# A nanobody against a DUF3551 domain-containing protein

A tryptophan at the very end of the target chain is the landmark of this site, offering a broad aromatic face beside a patch of helices and loops. The target is a DUF3551 domain-containing protein from Xanthobacteraceae, possibly a single domain of it.

Target sequence: MKRLFGLFVVLAALGGFSAQAQPLPEICAKKKSCFMTFDGPDRGFCQAYVEGKSCFMAFNDASDRGWCQHLREGKSCMMALDGDARRDCEAGRVPREHRRWMRLCSTW

Starting nanobody: QLQLVESGGGLVQAGGSMRLSCAASRNVDISAMGWHRQAPGKQRELVAKIIFALTDYADSVKGRFTISRDNTKNTVYLQMNSLKVEDTAVYYCAAKIFGQPETYWGQGTQVTVSS

Co-folded model of the target and the binder:
């Protein structure tokens, strides 16, 4: 029995770009729907910030819904959020995922 | 299709203030509005933008310029305080319609800051 000493050099030229990197530009051009492109929380973010669906339709999570209602629908921090999230809102501290999705299709 | 109409430019002394306005020609769902400027012999640069409730500024204008938006009129404002001669440029309004990839540009308005 002979052991094969085959060392395949894996090209580690770049860190892993996720499969999401390519669909995001297409989502801005409306070539794909958020529903068909994402599941889980990313679907809600896409629906709210790319497709313009209501925050109620986009998010089941109460915190994300409240942030969306404040950021996109213009409700005050007090009306939209409570607890630590309200304090962050009043201090201008926006969650990273909300900031990222808000900017996704609005680059110049 | 969408037209942006800038107003408010002109001549101002250094240390002075000026307010620019940009109105969209139609009532459409605009996701972002902003201002760029181009000084003689330089490339056009971002000055300020407003994306929903988020604002971003170029470092050179932070603390002196304020962008704001009146969603009921689809109008963006640039309040420019403590103006410097290096702020002299043509200022261009820009907008993006929600869910669309295109950027719409105004024709520009001249701002001249004299010493």
């Amino acid at each position: 029995m002979k052991r094969l000493f085959g060392l395949f050099v894996v090209l580690a030229a770049l860190g892993g770009f996720s499969a999401q990197a390519q669909p995001l530009p297409e989502i801005c051009a409306k070539k794909k729907s958020c529903f068909m492109t994402f599941d889980g929380p990313d679907r809600g973010f896409c629906q709210a910030y790319v497709e313009g669906k209501s925050c109620f339709m986009a998010f089941n999570d109460a915190s994300d819904r409240g942030w969306c209602q404040h950021l996109r629908e213009g409700k005050s921090c007090m009306m939209a959020l409570d607890g630590d999230a309200r304090r962050d809102c009043e201090a201008g501290r926006v969650p990273r995922e909300h900031r990222r999705w808000m900017r996704l299709c609005s680059t110049w | 299709q969408l037209q942006l109409v800038e107003s408010g430019g002109g001549l101002v002394q250094a240390g002075g203030s000026m307010r620019l306005s940009c109105a969209a020609s139609r009532n459409v769902d605009i996701s972002a509005m902003g201002w760029h400027r181009q000084a003689p012999g330089k490339q056009r640069e971002l000055v300020a933008k407003i994306i929903f409730a988020l604002t971003d500024y170029a470092d050179s204008v932070k603390g002196r310029f304020t962008i704001s938006r009146d969603n009921t009129k689809n109008t963006v404002y640039l309040q420019m305080n403590s103006l410097k001669v290096e702020d002299t440029a043509v200022y261009y309004c820009a907008a993006k319609i929600f869910g669309q990839p295109e950027t719409y540009w105004g024709q520009g308005t001249q701002v001249t800051v004299s010493s």

All structures and binding effects here are computed, not measured. Numbering runs sequentially along each chain and follows no antibody scheme.

Initially, binder Ala32, His36, Lys49, Ala94, Lys96 and Thr103 surround target Trp108. CDR2 covers the target helices bearing Leu71 and Met102, while CDR3 reaches target Ala29 and Val50. Every substitution is made in the binder's working design, the best so far.

## Ile51Thr and Leu54His

In CDR2, Ile51 and Leu54 both rest against target Met102 and Arg103. The variant is disfavored by the calculation and dropped. It has no reliable pose; losing hydrophobic cover over the methionine is a plausible cause, but neither substitution can be singled out.

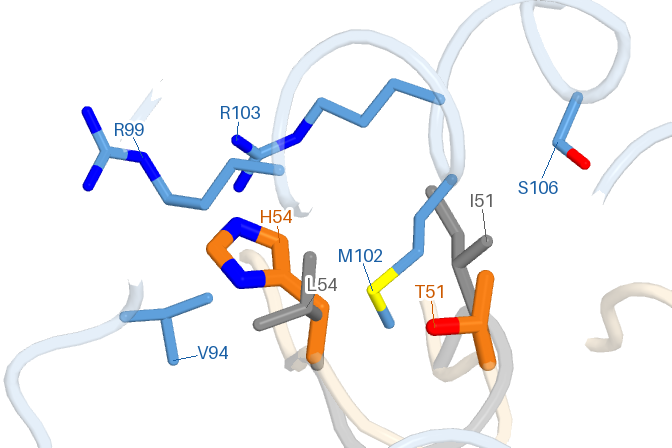
Ile51Thr and Leu54His are overlaid on the earlier pose near target Met102 and Arg103, with old side chains gray, new ones orange and target residues blue. Dashes in these pictures mark polar contacts in a single prediction; the discussion ignores those that don't recur across predictions.

## Ser31His and Phe98Ile

Ser31 in CDR1 grazes target Ser106, and Phe98 in CDR3 lies along target Tyr49 through Gly52. Predicted affinity increases, and both substitutions are kept. His31 has no stable partner, Ile98 meets target Val50, and binder Lys49 gains a hydrogen bond to the target Trp108 backbone. The binder may seat better, though the credit cannot be divided.

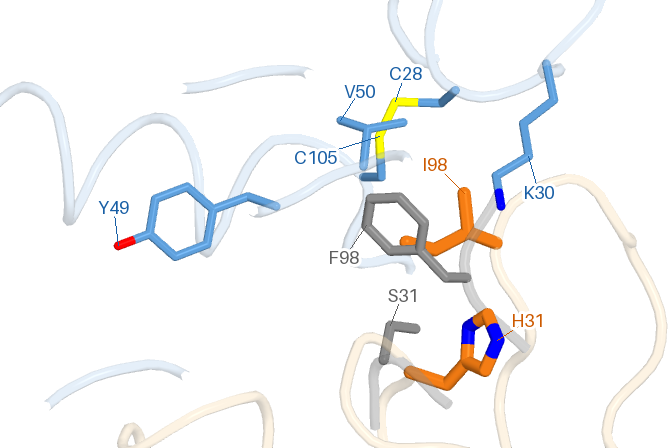
Ser31His and Phe98Ile appear near target Val50 and Cys105, with the old binder overlaid on the new pose.

## Ala32Val and Lys96Arg

Ala32 in CDR1 and Lys96 in CDR3 both touch target Trp108. The pair comes out behind in the prediction and is set aside. Both replacements still touch the tryptophan, and Val32 adds target Ser106, but binder Lys49 loses its hydrogen bond. Extra bulk at either position may shift the target's tail.

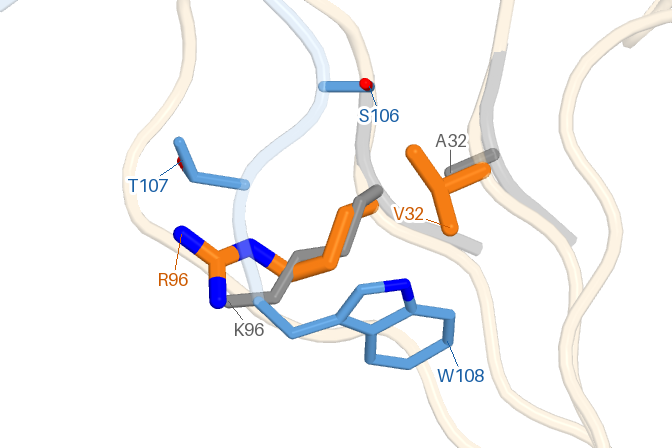
Ala32Val and Lys96Arg are shown beside target Ser106, Thr107 and Trp108.

## Leu54Ile

Binder Leu54 leans on target Met102 and Arg103. Computed binding goes down, so leucine stays. Ile54 retains only the methionine contact, suggesting that a branch nearer the backbone fits this helix less well.

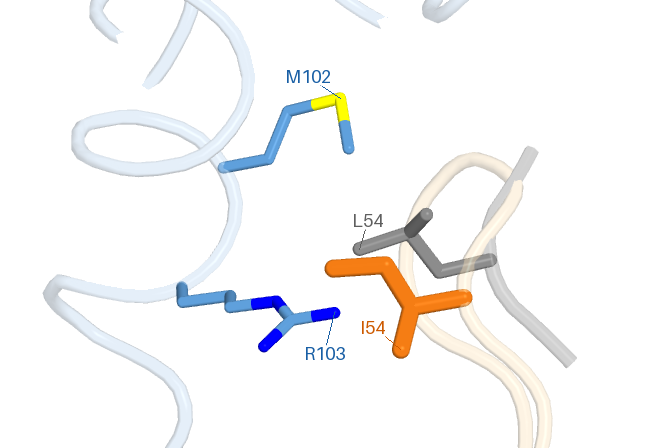
Leu54Ile is shown with target Met102 and Arg103.

## Ile98Asp

Binder Ile98 sits against target Val50. The modelled interface deteriorates sharply, and the variant is discarded. No dependable pose emerges, but a carboxylate probably pays heavily for shedding water beside a nonpolar side chain.

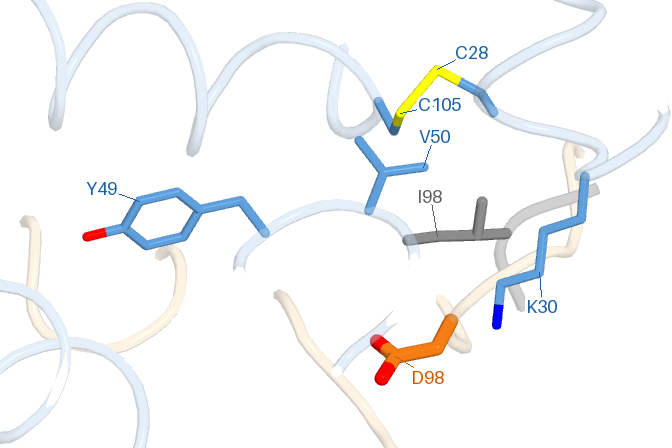
Ile98Asp is drawn with target Lys30, Tyr49 and Val50.

## Gly34Ser

Gly34 in CDR1 only brushes target Trp108. Predicted affinity decreases, and glycine remains. Ser34 makes no lasting target contact, and binder Lys49 loses its bond to the tryptophan's backbone, perhaps through a small rearrangement of the pocket.

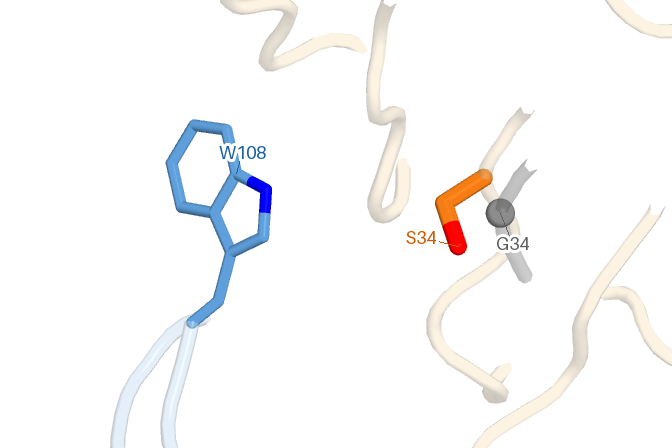
Gly34Ser appears beside target Trp108.

## Asp29Glu and Gly34Asp

These CDR1 residues lightly touch target Arg72 and Trp108, respectively. Computed binding is about level, and neither substitution is kept. The longer Glu29 forms a salt bridge with target Arg72, while Asp34 finds no steady partner. The tryptophan trades binder Ala32 and His36 for Ile51 and Leu54. A helpful charge pair may be offsetting a disturbed pocket.

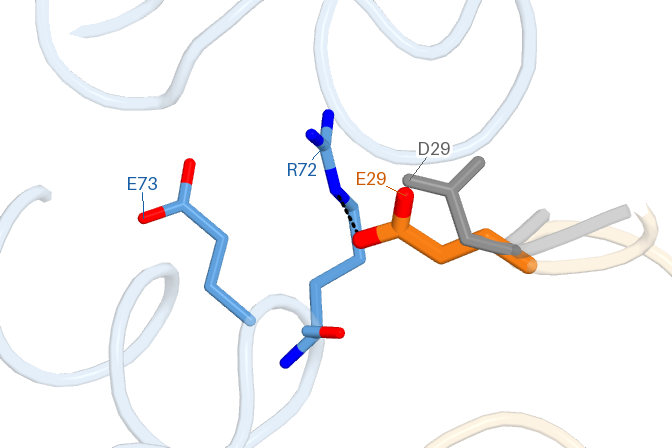
Asp29Glu is shown with target Arg72 and Glu73.

## Ala53Tyr and Asp56Glu

In CDR2, Ala53 touches target Leu71 and shares a main-chain hydrogen bond with it, while Asp56 currently has no stable contact. The calculation favors this variant, which becomes the working design. Tyr53 keeps that bond and spreads across target Leu71 through Gly74. Glu56 forms a salt bridge with target Arg103, which binder Ile51 now also touches. The broader ring and the longer acid could each contribute.

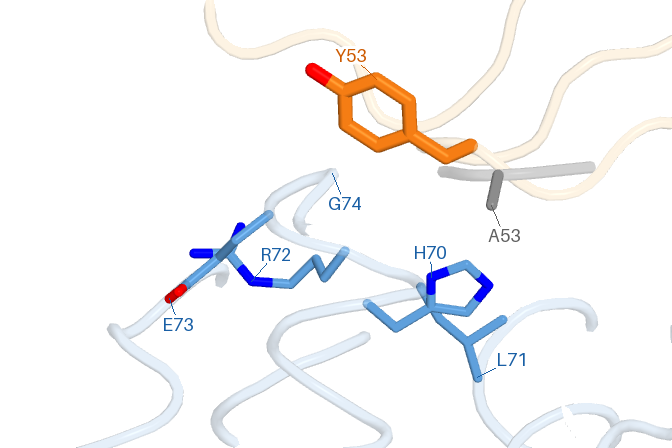
Ala53Tyr is drawn alongside target His70 through Gly74.

## Gly99Thr

Gly99 in CDR3 skims target Cys28, Ala29, Lys30 and Val50. Predicted affinity hardly moves, so glycine stays. Thr99 merely grazes target Lys30. Elsewhere, binder Lys49 and Ile98 gain hydrogen bonds while Ile51 and Lys96 lose some packing, apparently an even exchange.

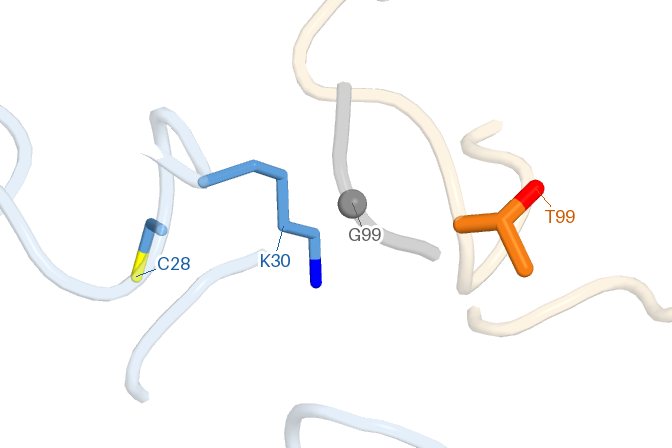
Gly99Thr appears near target Cys28 and Lys30.

## Ile30Met

Ile30 in CDR1 has no persistent contact with the target. Methionine comes out behind in the prediction and is dropped. It reaches target Val50 and Gly52, but binder His31, Ile98 and Pro101 lose their respective contacts with target Met102, Glu51 and Ala29. The longer side chain seems to gain its foothold at its neighbours' expense.

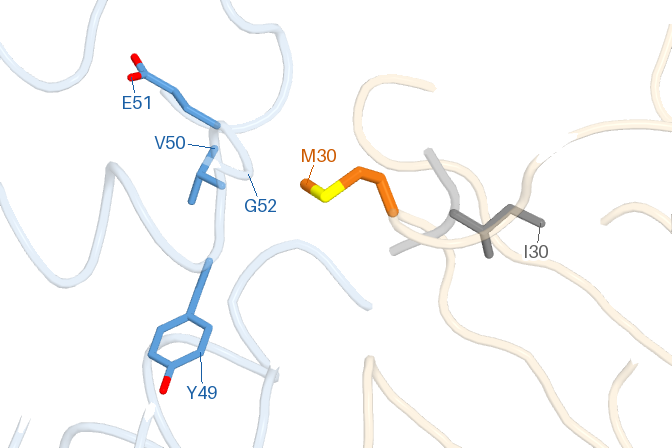
Ile30Met is shown with target Tyr49 through Gly52.

## Gly34Met and Ile51Glu

Binder Gly34 borders target Trp108, and Ile51 nestles among target Met102, Arg103 and Ser106. Computed binding goes down steeply, and the pair is rejected. Glu51 makes a salt bridge to the arginine but gives up the other contacts. Met34 holds nothing steadily, and binder Ala32, His36 and Lys49 all release the tryptophan. Crowding of the pocket, charge in a hydrophobic position, or both could be responsible.

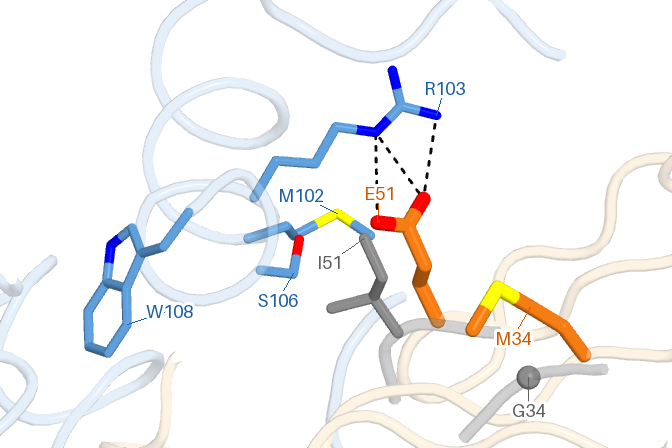
Gly34Met and Ile51Glu are drawn with target Met102, Arg103, Ser106 and Trp108.

## Gln100Glu

Gln100 in CDR3 makes glancing contact with target Cys28. The prediction is essentially unchanged, and glutamine stays. Glu100 is equally peripheral, which probably explains why the charge is tolerated. Binder Lys49 and Thr103 gain hydrogen bonds to target Trp108, while binder Ile51 loses target Ser106.

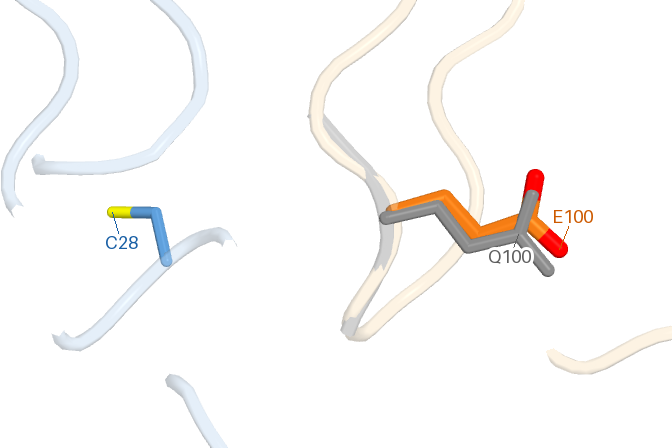
Gln100Glu appears beside target Cys28.

## His31Ser

Binder His31 by now hydrogen-bonds to the backbone of target Met102 and touches target Cys105. Restoring serine leaves computed binding about the same, so histidine is retained. Ser31 only brushes target Ser106, but new contacts, including a main-chain bond between binder Gly99 and target Val50, may compensate. This hints that Phe98Ile mattered more in the earlier pair, although the background has since changed.

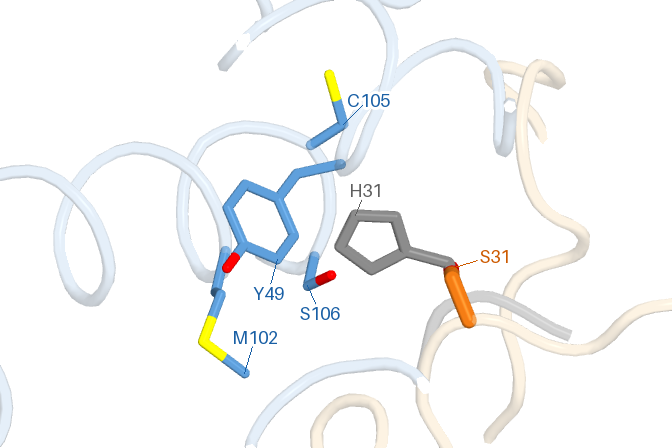
His31Ser is shown with target Met102, Cys105 and Ser106.

## Lys96Arg

Binder Lys96, lying against target Trp108, is now changed alone. The modelled interface improves, and arginine is carried forward. Arg96 contacts target Cys105 and hydrogen-bonds to its backbone, a natural role for a guanidinium group. Binder Lys49 gains hydrogen bonds to target Ser106 and Trp108, and binder Thr103 also bonds to the tryptophan. This network probably secures the tail, and it casts suspicion on Ala32Val in the earlier pairing, albeit in a different background.

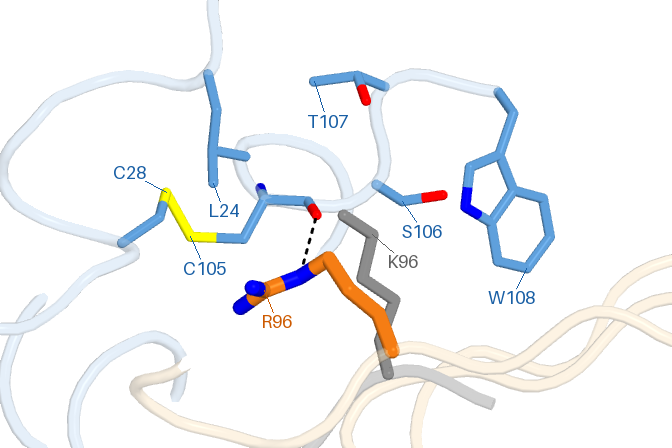
Lys96Arg is drawn with target Cys105 through Trp108.

## Met33Leu and Glu102Pro

Met33 in CDR1 scarcely reaches target Trp108, and Glu102 in CDR3 has no regular target partner. The variant is strongly disfavored by the calculation and discarded. Both replacements stay as detached as before, yet binder Leu46, Lys49 and Ile98 lose contacts with target Trp108, Ser106 and Glu51, respectively. An indirect effect on the nanobody's shape seems likely.

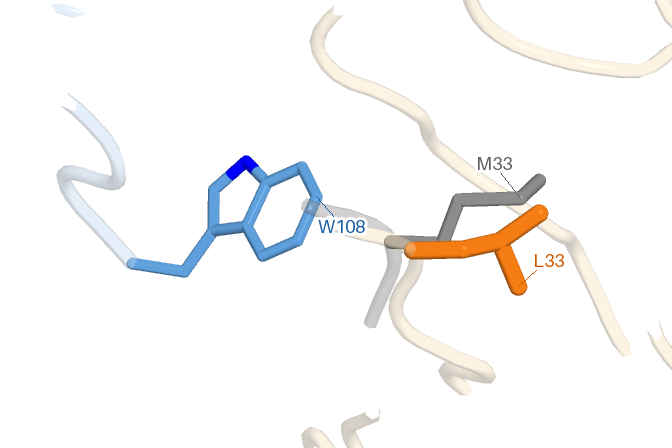
Met33Leu appears near target Trp108.

## Glu102Pro

Binder Glu102, which makes no sustained target contact, is replaced on its own. Predicted affinity decreases, less severely than with the pair, and glutamate stays. Pro102 also has no stable partner, and binder Ile98 adds target Gly52, so the contacts do not explain the loss. Proline may constrain CDR3, with Met33Leu probably adding to the previous drop.

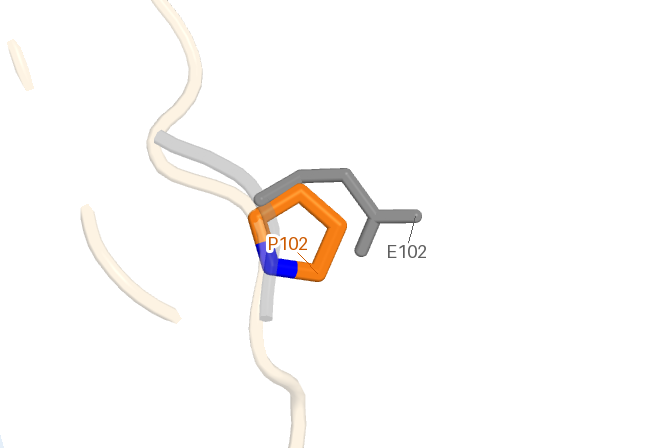
Glu102Pro is shown with no target residue close enough to draw.

## The resulting design

The best design carries Ser31His, Ala53Tyr, Asp56Glu, Lys96Arg and Phe98Ile. It comes out far ahead of the start in the prediction, with a confidently modelled interface.

Final sequence: QLQLVESGGGLVQAGGSMRLSCAASRNVDIHAMGWHRQAPGKQRELVAKIIFYLTEYADSVKGRFTISRDNTKNTVYLQMNSLKVEDTAVYYCAARIIGQPETYWGQGTQVTVSS

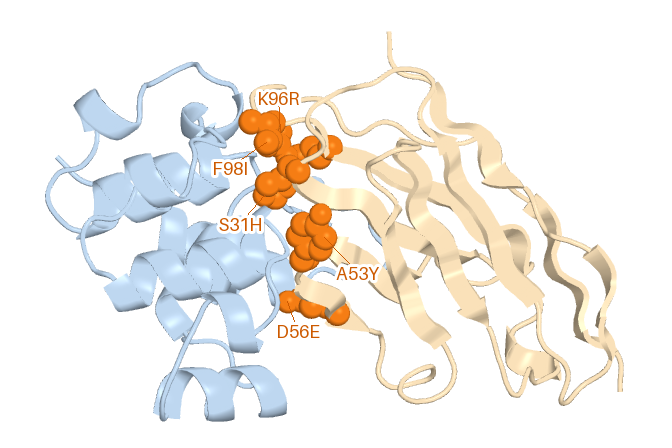
The whole complex shows the target in pale blue and the binder in pale orange, with side chains that differ from the start as orange spheres.

## What this target wants

The predictions favor a roomy pocket for target Trp108, with small binder residues at Ala32, Gly34 and Ala94 and further packing from His36 and Leu46. Around it, binder Lys49, Arg96 and Thr103 supply hydrogen bonds to the target's tail.

In CDR2, they favor aliphatic Ile51 and Leu54 over target Met102, alongside aromatic Phe52. Binder Tyr53 and Glu56 are favored as a pair, the ring covering target Leu71 through Gly74 and the acid meeting target Arg99 and Arg103. Binder position 98 is best served by a compact hydrophobic residue, while positions 31, 99 and 100 tolerate the alternatives tried.

The calculations argue against aspartate at binder position 98, methionine at 30, isoleucine at 54 and proline at 102. Polar residues at 51, valine at 32 and leucine at 33 also look unfavorable, though they appear only in paired substitutions. A new contact, even a salt bridge, brings no predicted gain in variants where the tryptophan slips from its pocket.